Engineering an antibody Fv against a DUF2493 protein

The target is a DUF2493 domain-containing protein from Pseudomonadota, and the site is a mostly helical surface bordered by loops. Every structure and effect on binding described here is a model's prediction, untested by any assay.

Target sequence: MTIIVCGGRHFSNYSYLHGFLNCLNIIRPITRIRHGNASGADTYADEWARNLGIPREPCPAHWVRYGKAAGPIRNGDMLSMGDVDLVVAFPGGRGTADMVEQAKAAGVGVILA

Starting Fv: VH: QVQLQQSGPELVKPGASVKISCKASGYTFTDSPMNWVKQRPGQGLEWIGRILLKYDFTNYSEKFKGKATLTADKSSSTAYMHLSSLTSVDSAVYFCARGPKGTVVGIYLDYWGQGTSVTVSS VL: DILLTQSPAILSVSPGERVSLSCRASQSVSKFLHWYQQRTNGSPRPLIKYASTSLSGIPSRFSGSGSGTDFTLNINSVESEDIADYFCQQGKGLLLTFGAGTKLELK

The predicted pose of the binder on its target:
């Protein structure tokens, strides 16, 4: 499945994130991850996928072009770029809450990790 | 009980401007994007643009850049569309329509205003 | 720009007939294709979101299918109240576009 990973920029629990994604991957194989290319959870998810040879799609926000809307637009783009099976949300702030809200509105399943 | 109540019909002369209002009720105004759509008599629907009210971001269809300007007053939960330099092709019904709560892209328009008729005549 | 082509432009039917309305996108919109009904002098009403998900309160005779570029709205037994214009709309990205519509009318 293709998943989106989100979470806080200051999320630091690398072992928890690795363990969670390892367990999820056993239950339903992860074939691609998409993330916002931020620090914290995004970086750890990217490293997890790289270590396993799973394709990665970093999606940076365009802050100069969109200002404070850049994060929300990038989150929406991640949902619309192609079929997404699941959003996995690690603890985070306003940006993570926005990703979860948009996923629910688009009918994409969400796991709060 | 989401409602979008638009201002009344406008009859204007060529070259004039008009400002249409859309008052929202029954939901938190900034939680949903506000869109505007044009429909000429017997014709289809044309998307004009939207405001992402939560983020104060506005974008337009290329056809309507320079013609339409979208604004909002959050304190009165009212969206506005200003149309400038009106000509006969601007005679149409104009709808406000919101996107679902928490949406940014990939949206459909879940609630629509009743429409505002604008007639440009000499 | 993502163009949506609806066909046919006009469809004449008798009550009880099954009909299919086509919407074709110039490029993939994944599942982000939505359908609206507009009765004479009315505002558009959403029928189907995300290609196949019915809105609350929409009669079960309406169904949507498709993904990518080819989409269909089905009405499995047309009723007189279904006489209206039908529009598809894509919302992929920041730009929205509508198809030109299909007018459904009585024979």
């Amino acid at each position: 499945m293709t998943i989106i990973v989100c979470g806080g920029r200051h999320f630091s629990n690398y072992s928890y994130l690795h363990g969670f994604l390892n367990c999820l991957n056993i239950i339903r194989p992860i074939t691609r991850i998409r993330h916002g290319n931020a620090s914290g959870a995004d970086t750890y998810a990217d490293e997890w996928a790289r270590n396993l040879g799973i394709p990665r799609e970093p999606c940076p926000a365009h802050w100069v072009r969109y200002g404070k809307a850049a994060g929300p637009i990038r989150n929406g783009d991640m949902l619309s770029m192609g079929d997404v099976d699941l959003v996995v949300a690690f603890p985070g702030g306003r940006g993570t809450a926005d990703m979860v809200e948009q996923a629910k509105a688009a009918g994409v399943g969400v796991i709060l990790a | 009980q989401v409602q979008l109540q638009q201002s009344g019909p406008e009859l204007v002369k060529p070259g004039a401007s008009v400002k249409i209002s859309c008052k929202a009720s029954g939901y938190t105004f900034t939680d949903s994007p506000m869109n505007w759509v044009k429909q000429r008599p017997g014709q289809g629907l044309e998307w004009i643009g939207r405001i992402l009210l939560k983020y104060d971001f506005t974008n337009y269809s290329e056809k309507f850049k320079g013609k339409a300007t979208l604004t909002a007053d959050k304190s009165s939960s009212t969206a506005y569309m200003h149309l400038s330099s009106l000509t006969s092709v601007d005679s149409a019904v104009y709808f406000c329509a919101r996107g679902p709560k928490g949406t940014v892209v990939g949206i459909y328009l879940d609630y629509w205003g009743q429409g505002t008729s604008v007639t440009v005549s000499s | 720009d993502i163009l949506l082509t609806q066909s046919p432009a006009i469809l004449s039917v008798s009550p009880g007939e099954r009909v299919s309305l086509s919407c074709r996108a110039s490029q993939s919109v994944s599942k982000f294709l939505h359908w609206y009904q507009q009765r004479t002098n009315g505002s558009p009403r959403p029928l189907i979101k995300y290609a196949s998900t019915s809105l609350s309160g929409i009669p079960s005779r309406f169904s949507g299918s498709g993904s990518g570029t080819d989409f269909t709205l089905n009405i499995n037994s047309v009723e007189s109240e279904d006489i209206a214009d039908y529009f598809c709309q894509q919302g992929k990205g920041l730009l929205l576009t509508f198809g030109a519509g299909t007018k459904l009318e009585l024979k």

Numbering is sequential along each chain. Antibody residues carry the prefix VH or VL, and unprefixed residues belong to the target.

At the start, VH Y55, VH F57, VH V104 and VL L94 cover a hydrophobic patch formed by Y66, A69, P72 and I73. VH K54 forms a salt bridge with E101, and VH D56 another with K68. VL F32 rests on L79 and S80, while VL Y50 meets A105 and A106. Each mutant is compared with the reference, the best design so far, which is initially this Fv.

The first mutant, VL S30→N, scores level with the reference. Serine hydrogen-bonds to D83, whereas the longer asparagine bonds to the backbone of S80 and M81 and lies against G82. One polar attachment to this loop seems to substitute for another, and the serine stays.

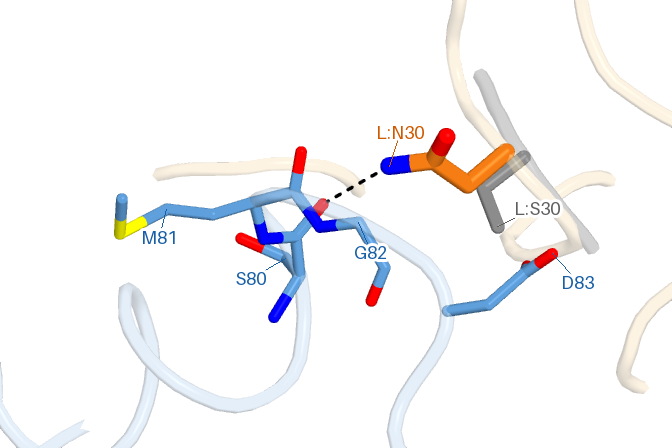
VL S30→N beside target S80, M81, G82 and D83, with the old side chain in gray, the new one in orange and target residues in blue. Only one of the repeated predictions is pictured each time, with dashes for its possible hydrogen bonds; a bond that most other predictions lack is treated as absent in the text.

VH V104→L leaves the modelled interaction about the same. Both side chains sit against P72, I73 and Q102. The mutant adds hydrogen bonds to Q102 from the backbones of VH L104 and VH G102, and brings VH T103 onto A105. These extra contacts yield no clear benefit, so valine is retained.

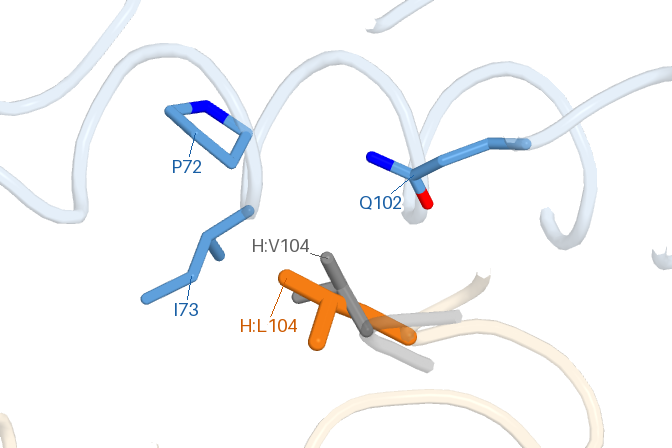
VH V104→L with target P72, I73 and Q102.

With VL G93→V + VL L94→Y, the modelled interaction gets much weaker. The glycine only grazes D77 and S80, but the leucine covers Y66 and I73, and neither replacement keeps a lasting contact. A new backbone hydrogen bond from VL K92 to S80 does not compensate. Uncovering the hydrophobic patch is a likely cause, although replacing a flexible glycine may also distort the loop. Both swaps are dropped.

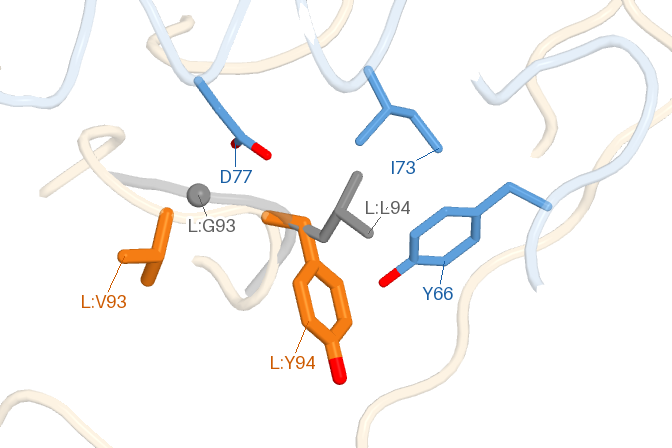
VL G93→V + VL L94→Y with target Y66, I73 and D77.

VH T103→F + VL Y50→H scores on a par with the reference. Phenylalanine reaches A105 and A106, where threonine only skims A105. Histidine keeps the tyrosine's contact with A106 but loses its hydrogen bond to the A105 backbone. Elsewhere, VL K92 gains a bond to S80 and VL S30 loses its bond to D83. Gains and losses may cancel, and the reference stands.

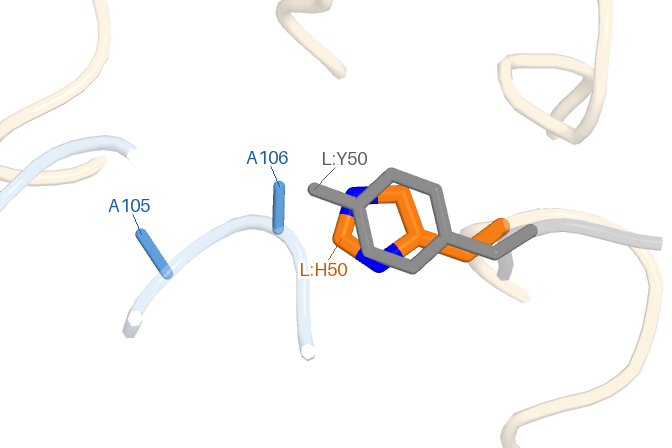
VL Y50→H with target A105 and A106.

The mutant VH I107→F + VL Y50→F is expected to be a stronger binder and becomes the reference. The isoleucine has no stable hold on the target, but VH F107 lies on A105 and A106, whose small side chains plausibly leave room for a ring. VL F50 still meets A106, though it lacks the tyrosine's hydrogen bond to A105. Added nonpolar packing may explain the gain, but the two swaps are not tested separately.

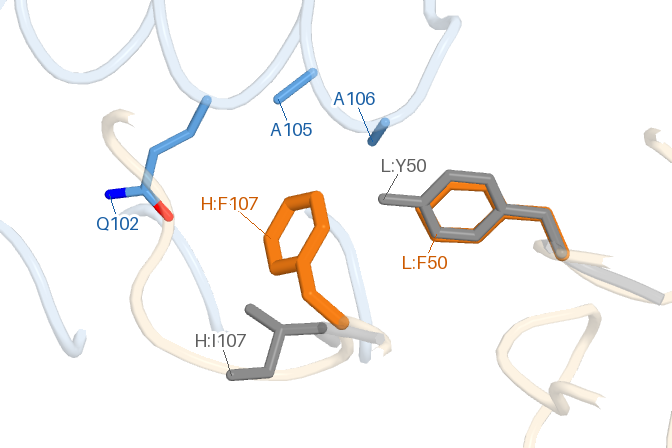
VH I107→F + VL Y50→F with target Q102, A105 and A106.

VL F32→G scores above the reference and is carried forward. The ring's packing against L79 and S80 gives way to a hydrogen bond between the backbones of VL G32 and M81. VH F107 now reaches G76 and L79, leaving A105, and VH V105 gains I73. The improvement comes despite losing the VH Y55 hydrogen bond to D98 and the VH D56 salt bridge to K68. Removing the ring probably lets the main chains approach while VH F107 takes over L79, so even a side chain that makes contacts can be an obstacle.

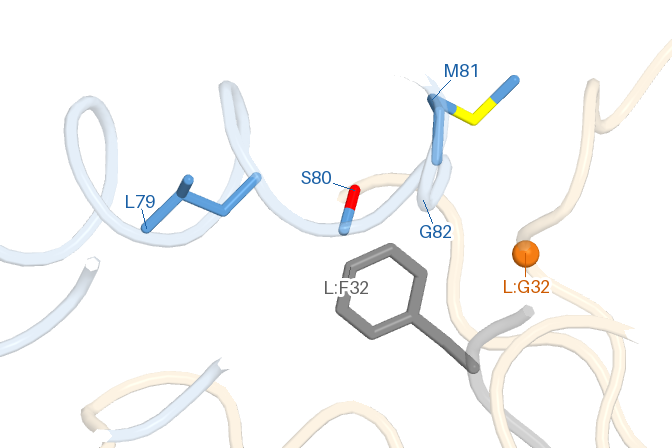
VL F32→G with target L79, S80, M81 and G82.

VH G102→K + VH V104→Y is expected to be a weaker binder and is set aside. Lysine forms a salt bridge with E101, which glycine hardly reaches. Tyrosine keeps the valine's contacts with P72 and Q102 but loses I73. A poorer hydrophobic fit, or the loss of glycine's flexibility, may outweigh the new charge pair.

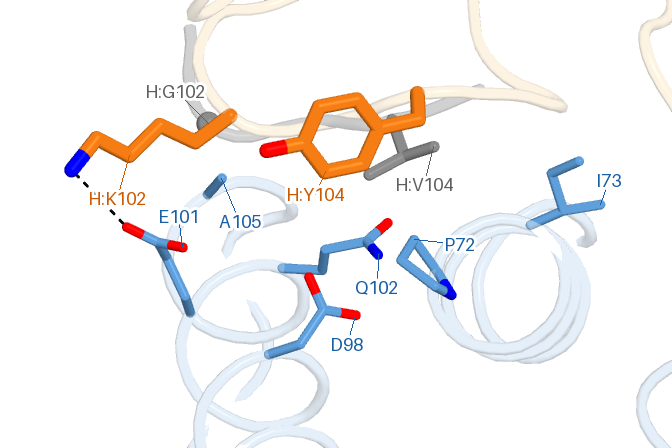
VH G102→K + VH V104→Y with target P72, I73, E101 and Q102.

The modelled interaction gets weaker with VL F50→Y + VL L94→F, and neither swap is kept. Tyrosine touches G82 just as VL F50 does, and VL F94 meets Y66 and I73 just as leucine does. VH Y55 even recovers its bond to D98. The contacts do not explain the decline.

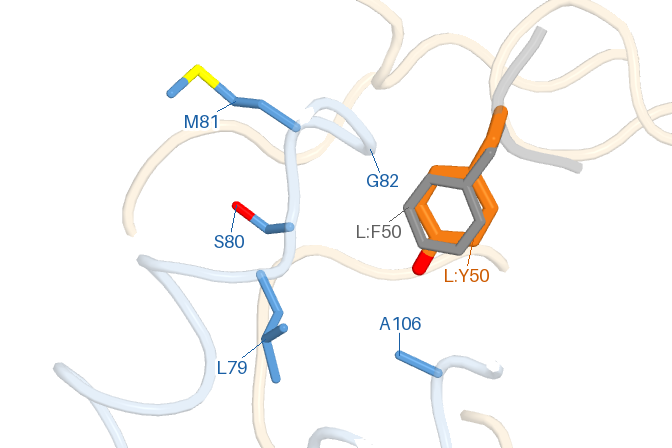
VL F50→Y with target L79, S80, M81, G82 and A106.

VH V105→G + VL F50→Y scores below the reference, which therefore stands. Glycine gives up the valine's packing on I73 and G76, while tyrosine again preserves the G82 contact. VH T103 gains A105, but VH F107 slips off A106. A gap over the helix is a plausible cost. However, this mutant shares its tyrosine with the previous one, so that swap could contribute to both declines.

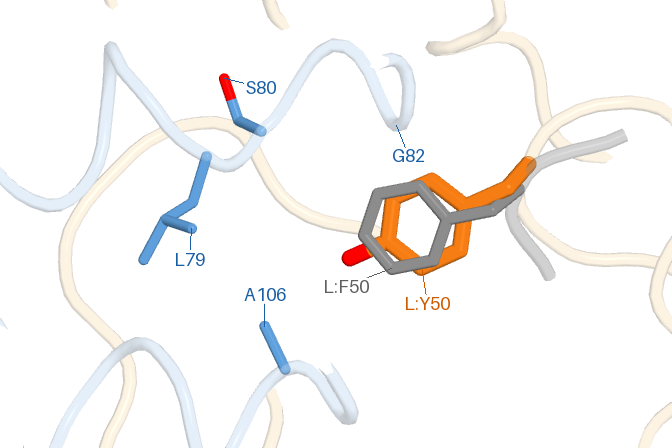
VL F50→Y with target L79, S80, G82 and A106.

For VH G102→N + VH F107→E, the prediction is a much weaker binder, and the pair is discarded. Asparagine, like glycine, only brushes the target. Glutamate loses all the ring's contacts, which in the reference are with G76, L79, S80 and A106. VL S30 also leaves M81 and D83, and VL K31 loses its backbone bond to M81, although VH Y55 regains D98. Burying a carboxylate on a largely nonpolar surface is costly, making glutamate the likelier cause, though its effect is not isolated.

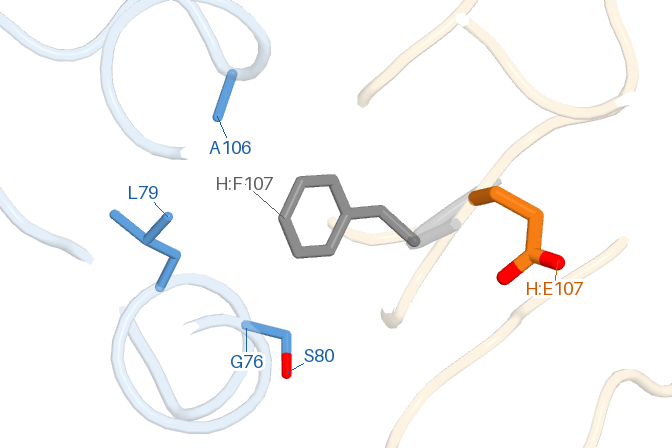
VH F107→E with target G76, L79, S80 and A106.

VH V105→I + VL K31→W makes little difference to the modelled interaction. Isoleucine covers I73 and G76 as valine does. Tryptophan retains the lysine's backbone bond to M81 and its contact with G82, and picks up D83 as VL S30 loses it. A main-chain bond can survive a large change of side chain, which may explain the tolerance. The reference is unchanged.

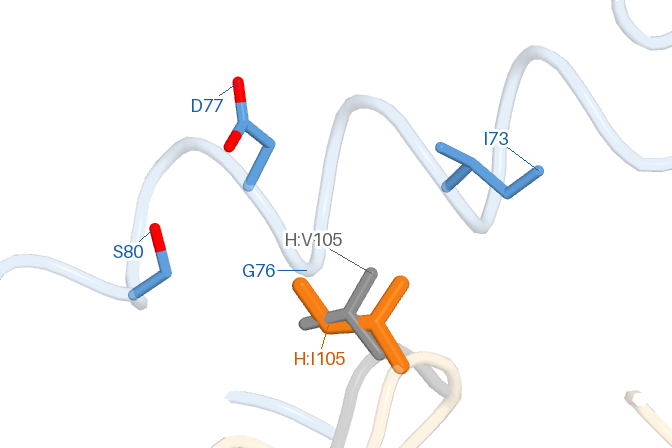
VH V105→I with target I73, G76, D77 and S80.

VL V29→I scores about the same as the reference and is not adopted. Either residue makes only glancing contact with M81, so the extra carbon apparently has little to act on.

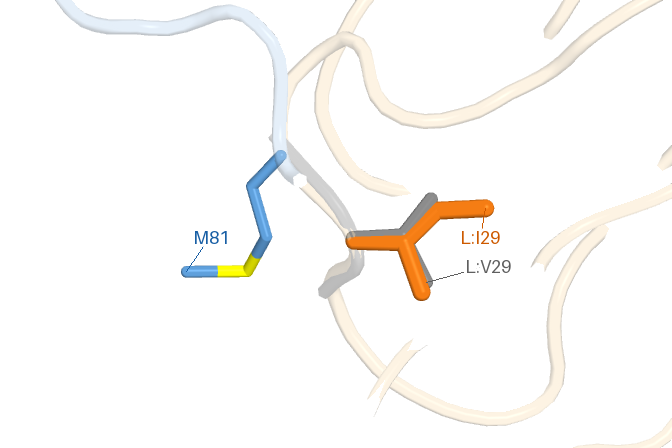
VL V29→I with target M81.

With VH L52→I + VH T103→S, the modelled interaction gets stronger, and this mutant becomes the reference. Isoleucine meets I73 as leucine does, and serine, like threonine, scarcely reaches Q102 and A105. VH F107 regains A105, while VH D31 comes near E101, a potentially repulsive pairing. A subtle adjustment of fit is possible, but the contacts neither clearly explain the gain nor assign it to one swap.

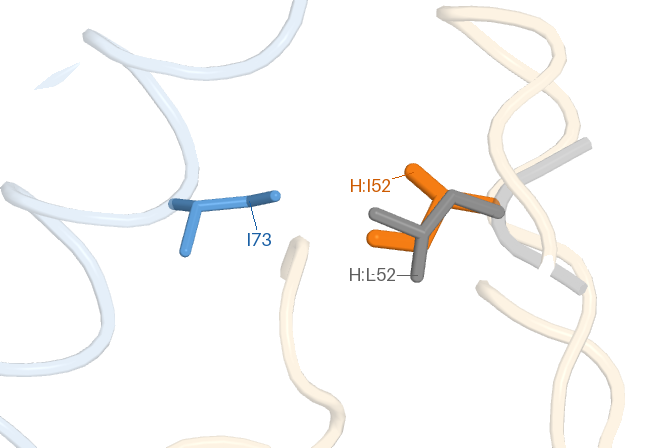
VH L52→I with target I73.

VL F50→L + VL G91→A scores below the reference and is rejected. In the reference, VL F50 spans S80, G82 and A106, whereas leucine holds only G82. Alanine adds a faint touch on S80 that glycine lacks. VH F107 loses G76 and S80, and moving VH D31 away from E101 does not rescue the mutant. Either the missing ring or the added methyl group could be disturbing the packing.

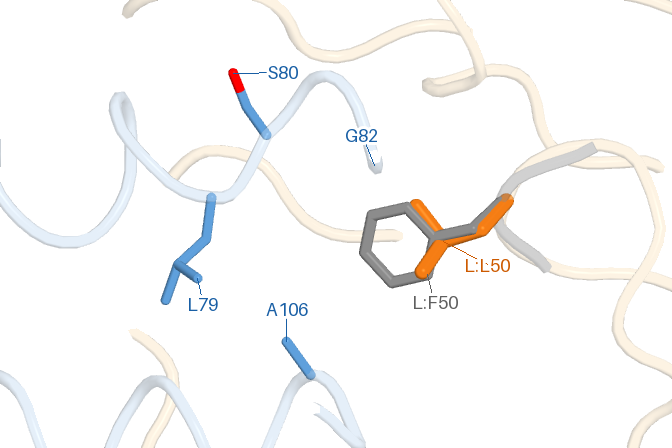
VL F50→L with target L79, S80, G82 and A106.

The best design overall carries VH L52→I + VH T103→S + VH I107→F + VL F32→G + VL Y50→F. It is expected to be a far stronger binder than the starting Fv, and its interface is predicted with confidence.

Final Fv: VH: QVQLQQSGPELVKPGASVKISCKASGYTFTDSPMNWVKQRPGQGLEWIGRIILKYDFTNYSEKFKGKATLTADKSSSTAYMHLSSLTSVDSAVYFCARGPKGSVVGFYLDYWGQGTSVTVSS VL: DILLTQSPAILSVSPGERVSLSCRASQSVSKGLHWYQQRTNGSPRPLIKFASTSLSGIPSRFSGSGSGTDFTLNINSVESEDIADYFCQQGKGLLLTFGAGTKLELK

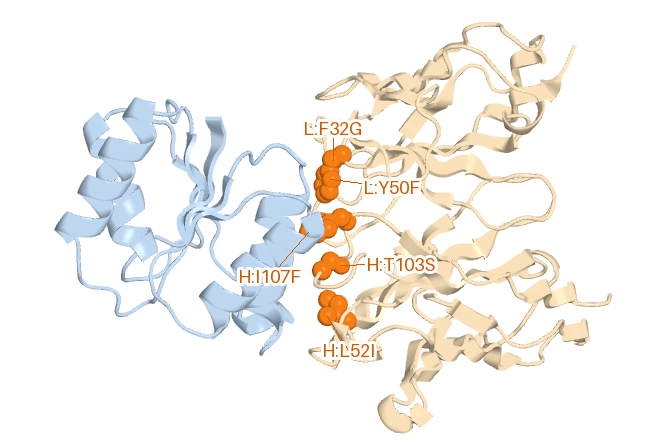
The final complex, with the target in pale blue, the Fv in pale orange and side chains that differ from the start as orange spheres.

Against this target, the predictions favor hydrophobic cover over Y66, A69, P72 and I73, supplied by aromatic VH Y55 and VH F57 and by aliphatic side chains at VH 52, VH 104, VH 105 and VL 94. They favor phenylalanine at VH 107, spanning G76, L79, S80, A105 and A106, with another beside it at VL 50. Glycine at VL 32, the only gain traced to a single swap, appears to let the antibody backbone pair with M81, while VH K54 supplies a positive charge opposite E101.

The changes to avoid are all inferred from paired swaps. The predictions most strongly disfavor the mutants with glutamate at VH 107 or with valine and tyrosine at VL 93 and VL 94. They also argue against rings at VH 104 or VL 94, glycine at VH 105, and leucine or tyrosine at VL 50.